Interviewer: What is the target, and where is its site?

Designer: It is a DUF6924 domain-containing protein from Aliiroseovarius. The site combines helical residues with loops from near both ends of the chain. Every structure and outcome here is computed, and none is measured in a laboratory.

Interviewer: The target sequence is: MEDTTPFVRTDFSDSSKWKALLEEVSTENEMGFRAFVEPISDSRFDSADPVDVAHEYADAVVVFVVDVHTIQTGEVLCLNGEAPTEQIRAKAKDLWVVENNLSIGNLLFDELVEQVGEDGVLQSLEL

The starting binder, a nanobody, is: DVQLQESGGGLVQAGGSLRLSCAASGSTFKLFGMGWWRQAPGKEREFVARIMGGVDIALADSVKGRFTISIDSAENTLALQMNRLKPEDTAVYYCFAFSIRFYWGQGTQVTVSS

Backbone model:
């Protein structure tokens, strides 16, 4: 079983932004960390409800969705694979925090929820 | 919570060596990794090295071939062996540890004289 997380496109209005976001999350930062994602750009998901998307990937611990909000802000939607109505946003530069910690079982999704601000976005690592 | 204590800094001649140590204590069981950053006067902090899972190592290009990072997981002690030191390596070196949060030590000064 591969250790990659679904990274699912639901906004098809800007392919350049999609590719740039995918490159950003997949590129090692200066500490050598990156998210390990499976990119999914299938037009059947165009404007799909992210909960329905997560149900198609029920074996995943977390599902990432790139929607219109992501295209506008760089904030990726992260859905708990076991309970997809539980959701947070994370900036592309911080997606490795979500992916790595959940994939290796270091944290539970609920523990990540505790780290979001009032706007629902995962607080960036300080310094 | 995790507490970090650095040691081993000091003054050394160019071309010399130093070994920094960082002891981690407290709730260390959730740590994903540990590493080193440095900050020279008037400059932004610069990543130096990190080790993840005890075996996955990344080093900044500026220190590859000269610095070695290792960890004693039984004692939660991180080491940075710094060889062939240059004046440009002069900085405060900060130990860090991380999971979802970063934990920082207070820093240890390394001064490399020409």
């Amino acid at each position: 079983m591969e250790d990659t997380t679904p990274f699912v496109r639901t906004d098809f209005s800007d392919s350049s932004k999609w590719k740039a976001l995918l490159e950003e999350v997949s590129t090692e930062n200066e500490m050598g960390f990156r998210a390990f994602v499976e990119p999914i750009s299938d037009s059947r998901f165009d404007s799909a409800d992210p909960v329905d998307v997560a149900h198609e990937y029920a074996d995943a611990v977390v599902v990432f969705v790139v929607d219109v909000h992501t295209i506008q802000t760089g904030e990726v939607l992260c859905l708990n694979g076991e309970a997809p109505t539980e959701q947070i946003r994370a900036k592309a530069k911080d997606l490795w925090v979500v992916e790595n910690n959940l994939s290796i079982g270091n944290l539970l999704f609920d523990e990540l929820v505790e780290q979001v601000g009032e706007d629902g976005v995962l607080q960036s690592l300080e310094l | 919570d995790v507490q970090l204590q650095e040691s081993g800094g000091g003054l050394v001649q160019a071309g010399g060596s130093l070994r920094l140590s960082c002891a981690a204590s407290g709730s260390t069981f959730k740590l994903f990794g540990m590493g080193w950053w440095r900050q020279a006067p008037g400059k932004e902090r610069e990543f130096v090295a990190r080790i993840m899972g005890g075996v996955d190592i990344a080093l900044a290009d500026s220190v590859k071939g000269r610095f070695t990072i290792s960890i004693d997981s039984a004692e939660n002690t991180l080491a940075l062996q710094m060889n062939r030191l240059k004046p440009e390596d002069t900085a405060v070196y900060y130990c860090f540890a991380f999971s979802i949060r970063f934990y920082w030590g207070q820093g240890t000064q390394v001064t490399v004289s020409s």

Numbering is sequential along each chain, with no antibody scheme. How are mutants compared?

Designer: Each is made from the best binder so far, the template, and judged against it.

Interviewer: What happens with arginine 50 to lysine plus phenylalanine 102 to serine?

Designer: The mutant ranks worse. In the template, Arg50 in CDR2 hydrogen-bonds to the backbone of target Met31 and Gly32 and rests on target Phe33, while Phe102 in CDR3 meets target Met31 and Leu125. The mutant cannot be placed reliably, and neither change can be blamed alone.

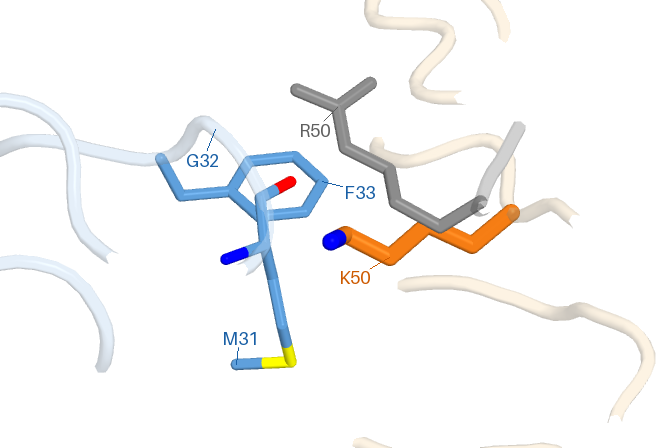
Arginine 50 to lysine, with the old side chain gray, the new one orange, and target Met31, Gly32 and Phe33 blue. Here and below, any dashes link polar atoms that lie close in one sampled model; the text goes by what most predictions agree on, which may be fewer bonds.

Interviewer: And phenylalanine 32 to leucine with alanine 58 to tyrosine?

Designer: Computed binding goes up, making this the template. In CDR1, Leu32 keeps target Ile104 but gives up Phe33 and Asn100. In CDR2, Tyr58 lies against target Met31 and Gly32, where alanine only grazed Met31. The ring may fill spare room, though its contribution isn't isolated.

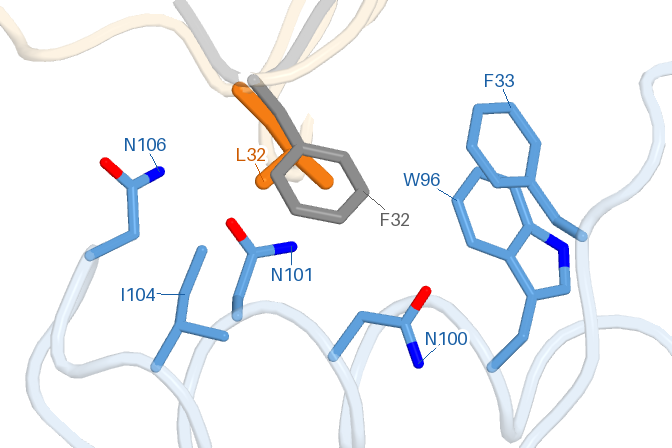
Phenylalanine 32 to leucine, near target Phe33, Asn100 and Ile104.

Interviewer: What about arginine 50 to tyrosine?

Designer: It is predicted to impair binding severely. No dependable complex emerges. Tyrosine probably cannot reproduce arginine's hydrogen bonds to the target backbone at Met31 and Gly32.

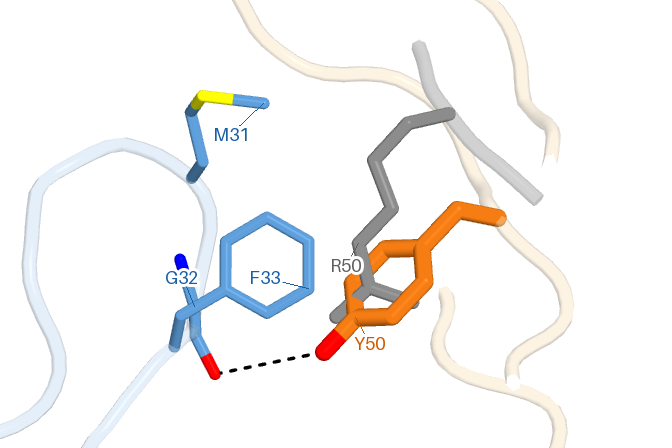
Arginine 50 to tyrosine, beside target Met31, Gly32 and Phe33.

Interviewer: Methionine 52 to valine, also in CDR2?

Designer: That ranks far worse. Met52 leans on target Phe33, which a short, branched valine may not reach, although the mutant's placement is too uncertain to tell.

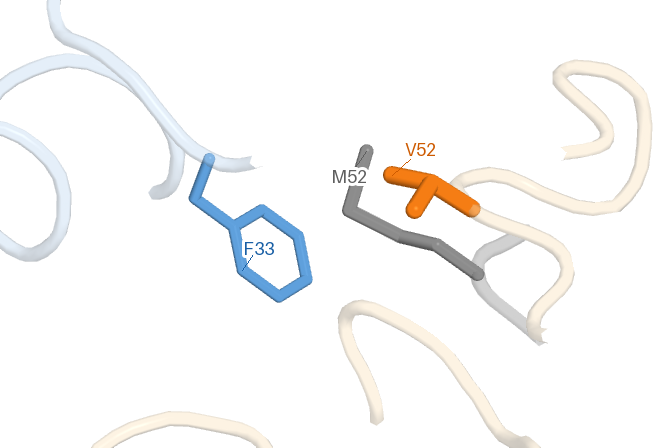
Methionine 52 to valine, with target Phe33.

Interviewer: Tyrosine 58 to isoleucine with serine 99 to isoleucine?

Designer: The pair is predicted to be strongly deleterious. It removes the ring covering target Met31 and Gly32, and adds bulk where the CDR3 backbone hydrogen-bonds to target Asn101. Without a trustworthy structure, the cause stays open.

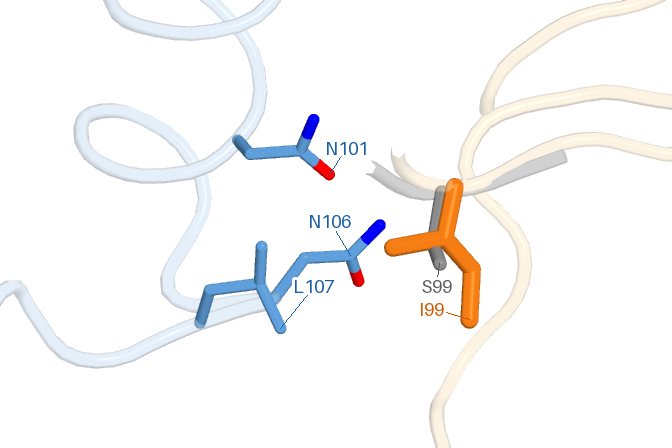
Serine 99 to isoleucine, near target Asn101, Asn106 and Leu107.

Interviewer: Serine 99 to valine with arginine 101 to asparagine?

Designer: Computed binding goes down. Val99 loses the backbone hydrogen bond to target Asn101, and binder Leu32 loses target Ile104. Binder position 101 only skims target Gln115 and Leu125 either way. The loop may have shifted.

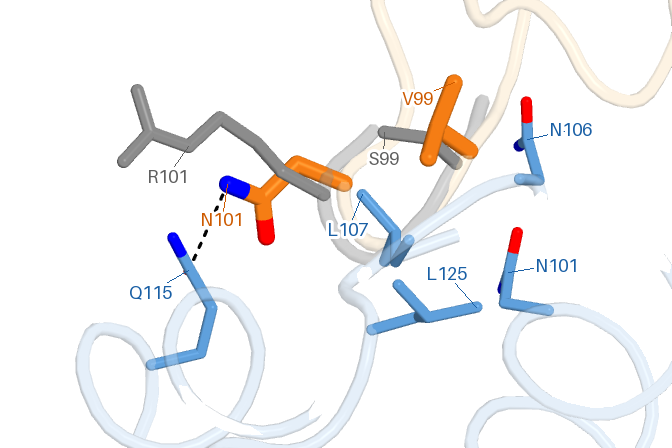
Serine 99 to valine and arginine 101 to asparagine, with target Asn101, Gln115 and Leu125.

Interviewer: Phenylalanine 98 to isoleucine, in CDR3?

Designer: It is predicted to improve binding greatly, and joins the template. Phenylalanine meets only target Phe33, whereas isoleucine also reaches Trp96 and Leu125. Binder Leu32 gains target Trp96 and Asn100, and binder Phe102 gains target Glu126. The smaller hydrophobic side chain seems to let the surfaces settle closer.

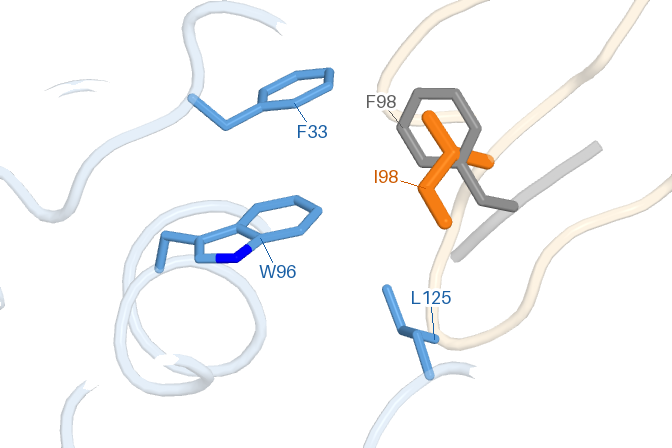
Phenylalanine 98 to isoleucine, among target Phe33, Trp96 and Leu125.

Interviewer: Lysine 30 to glutamate with leucine 32 to phenylalanine?

Designer: This is computed to be unfavorable. Glu30 in CDR1 keeps the backbone hydrogen bond to target Asn106, but its packing moves from there to Leu107. Phe32 adds target Phe33, while binder Ile98 loses target Leu125, so the ring may crowd its neighbour.

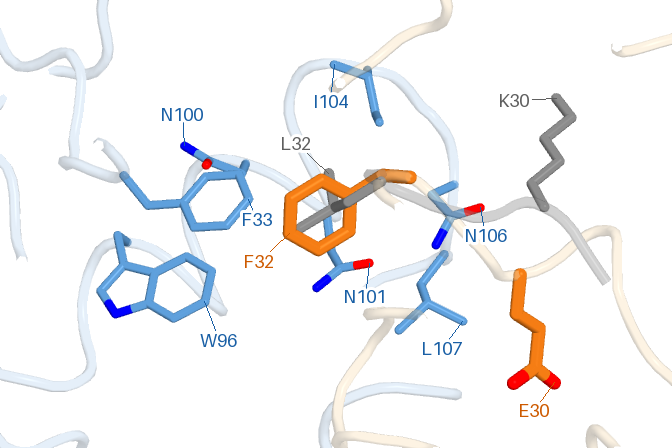
Leucine 32 to phenylalanine and lysine 30 to glutamate, with target Phe33, Trp96, Asn106 and Leu107.

Interviewer: Lysine 30 to glutamate with phenylalanine 102 to arginine?

Designer: The mutant ranks worse. Glu30 sits near target Glu111, where the like charges presumably repel. Arg102 hydrogen-bonds to the backbone of target Glu126 and keeps Leu127, but loses the ring's hydrophobic contacts with Met31 and Leu125.

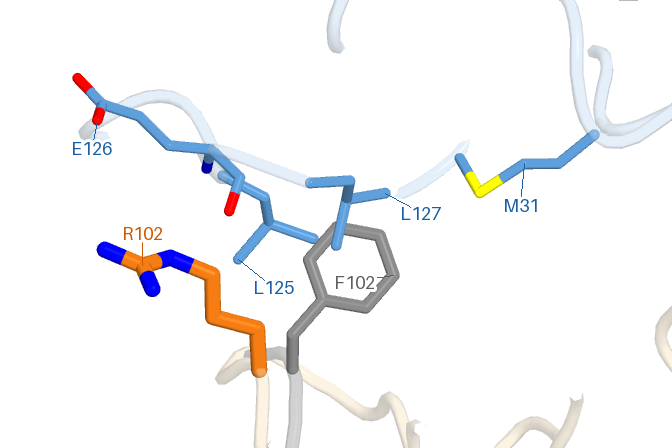
Phenylalanine 102 to arginine, with target Met31, Leu125, Glu126 and Leu127.

Interviewer: Glycine 53 to asparagine and serine 99 to asparagine?

Designer: Together they are predicted to be beneficial, and both carry forward. Asn53 in CDR2 brushes target Ile104, where glycine had no consistent contact, and Asn99 retains the backbone bond to target Asn101. Binder Leu32 trades target Asn101 for Phe33, which binder Ile98 releases. These shifts don't clearly explain the gain.

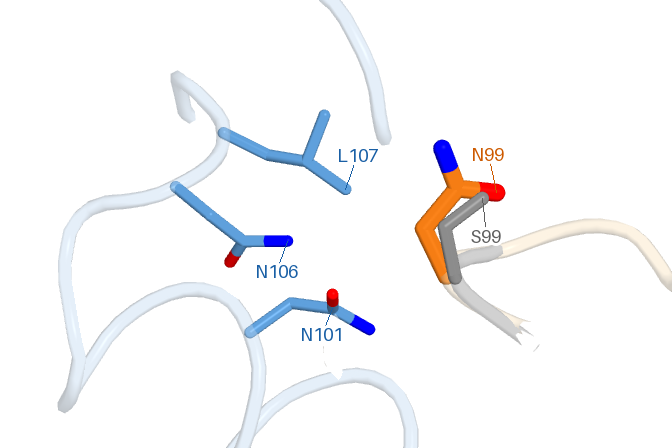
Serine 99 to asparagine, beside target Asn101, Asn106 and Leu107.

Interviewer: Phenylalanine 29 to leucine with leucine 32 to glutamine?

Designer: Computed binding goes down sharply. Binder position 29 stays peripheral. Gln32 keeps leucine's contacts and adds hydrogen bonds to target Asn100 and Asn101, but binder Lys30 loses target Leu107 and its salt bridge to Glu111. The new bonds may not repay burying a polar amide beside aromatic rings.

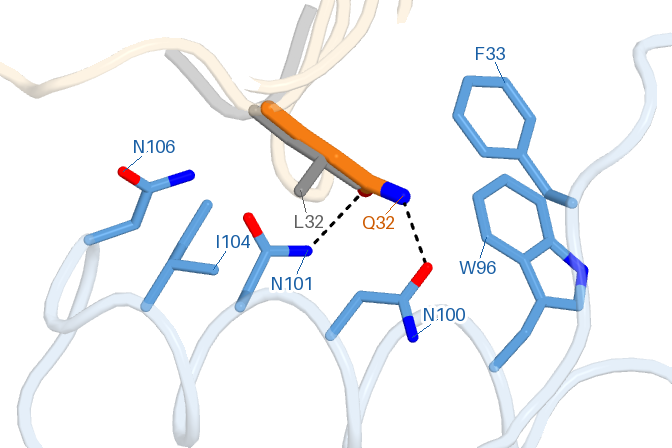
Leucine 32 to glutamine, among target Phe33, Trp96, Asn100 and Asn101.

Interviewer: Asparagine 99 to threonine with arginine 101 to tyrosine?

Designer: They are predicted to impair binding. Thr99 preserves the backbone bond, and Tyr101 both rests on and hydrogen-bonds to target Gln115, where arginine only grazed Leu125. Losses elsewhere may outweigh the gains: binder Lys30 parts from target Leu107 and Glu111, and binder Ile98 from target Leu125.

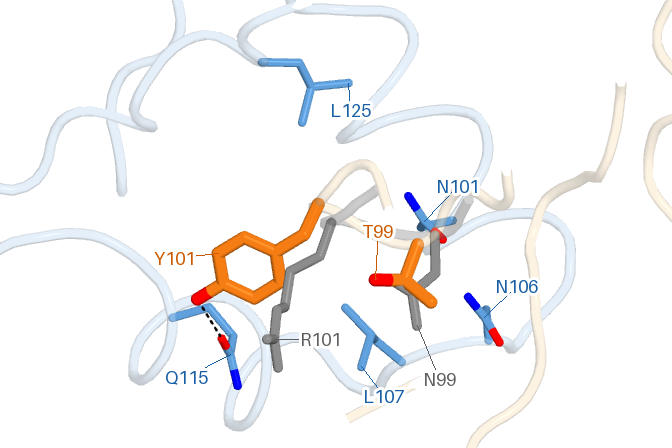
Asparagine 99 to threonine and arginine 101 to tyrosine, with target Asn101, Gln115 and Leu125.

Interviewer: Leucine 32 to arginine?

Designer: It ranks far worse. Leucine nestles against target Phe33, Trp96 and Asn100, while the mutant has no reliable bound arrangement. A long, charged side chain probably suits this largely aromatic patch poorly.

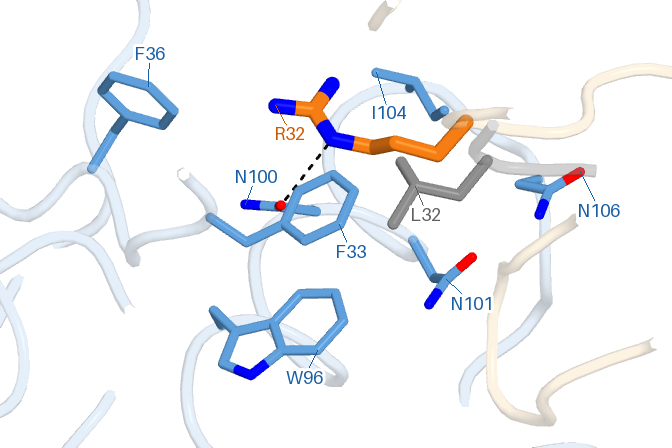
Leucine 32 to arginine, near target Phe33, Trp96, Asn100 and Ile104.

Interviewer: Tyrosine 58 to lysine with asparagine 99 to glutamine?

Designer: That is computed to be highly unfavorable. Lys58 forms a salt bridge with target Glu28 and keeps Gly32 but loses Met31. Gln99 holds the backbone bond. Binder Lys30 also loses target Leu107 and Glu111, and binder Leu32 loses target Phe33, so the cost may be spread widely.

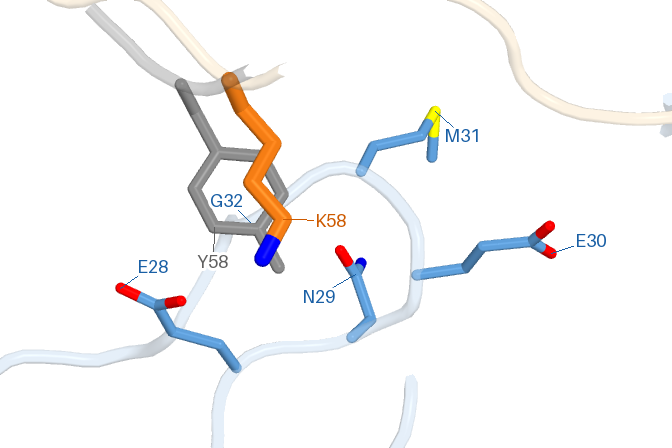
Tyrosine 58 to lysine, beside target Glu28, Met31 and Gly32.

Interviewer: Leucine 31 to serine, in CDR1?

Designer: It is predicted to be deleterious. Neither side chain makes much contact, but binder Lys30 loses its backbone bond to target Asn106 and its contact with Leu107. Leucine may help hold the loop in shape.

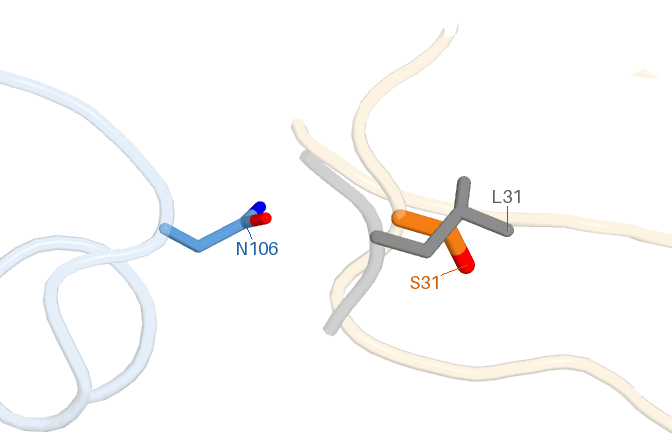
Leucine 31 to serine, with target Asn106.

Interviewer: Tyrosine 58 to arginine?

Designer: Computed binding goes down. Arg58 pairs with the charge of target Glu28 but gives up Met31 and Gly32. This single change suggests the salt bridge is worth less than the ring's packing.

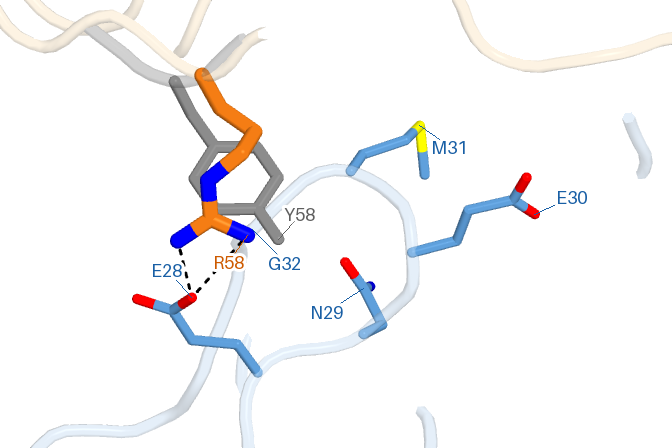
Tyrosine 58 to arginine, near target Glu28, Met31 and Gly32.

Interviewer: Arginine 101 to leucine with phenylalanine 102 to isoleucine?

Designer: The mutant ranks better and becomes the template. Leu101 settles on target Gln115, whereas arginine hardly engaged. Ile102 loses target Met31 and only skims Leu125 to Leu127, and binder Trp37 loses target Leu127. However, binder Asn53 and Ile100 gain packing against target Ile104 and Leu112, respectively, which may compensate.

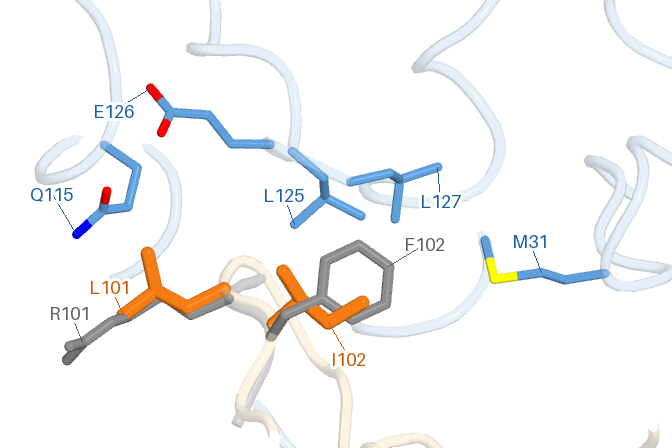
Phenylalanine 102 to isoleucine and arginine 101 to leucine, with target Gln115, Leu125 and Leu127.

Interviewer: Which design is best overall?

Designer: That last template, which ranks far better than the start and has a confidently predicted interface. It carries Leu32, Asn53, Tyr58, Ile98, Asn99, Leu101 and Ile102.

Its sequence is: DVQLQESGGGLVQAGGSLRLSCAASGSTFKLLGMGWWRQAPGKEREFVARIMNGVDIYLADSVKGRFTISIDSAENTLALQMNRLKPEDTAVYYCFAINILIYWGQGTQVTVSS

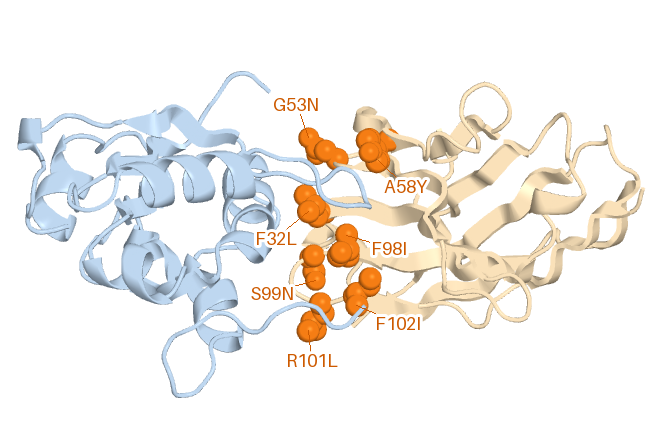
The final complex, with the target pale blue, the binder pale orange, and side chains that differ from the start as orange spheres.

Interviewer: So what does this target want from a binder?

Designer: The predictions favor medium-sized aliphatic side chains at binder positions 32 and 98, facing target Phe33 and Trp96. Ile98 is the one gain traceable to a single change.

Around target Glu30 to Phe33, they favor keeping binder Arg50 for its hydrogen bonds and Met52 and Tyr58 for packing. Binder Trp37, Phe47 and Phe96 also line that loop, and Ile100 meets target Val97, Leu107, Leu112 and Gln115, though these four binder positions are never varied.

They also favor binder Lys30 near target Glu111, supported by binder Leu31, and a backbone hydrogen bond from binder position 99 to target Asn101. Binder Asn53 with Asn99, and Leu101 with Ile102, are supported only as pairs.

They disfavor charge at binder position 32 and, on evidence from paired changes, glutamine there or glutamate at 30. A new hydrogen bond or salt bridge tends not to raise computed binding when existing packing is lost with it.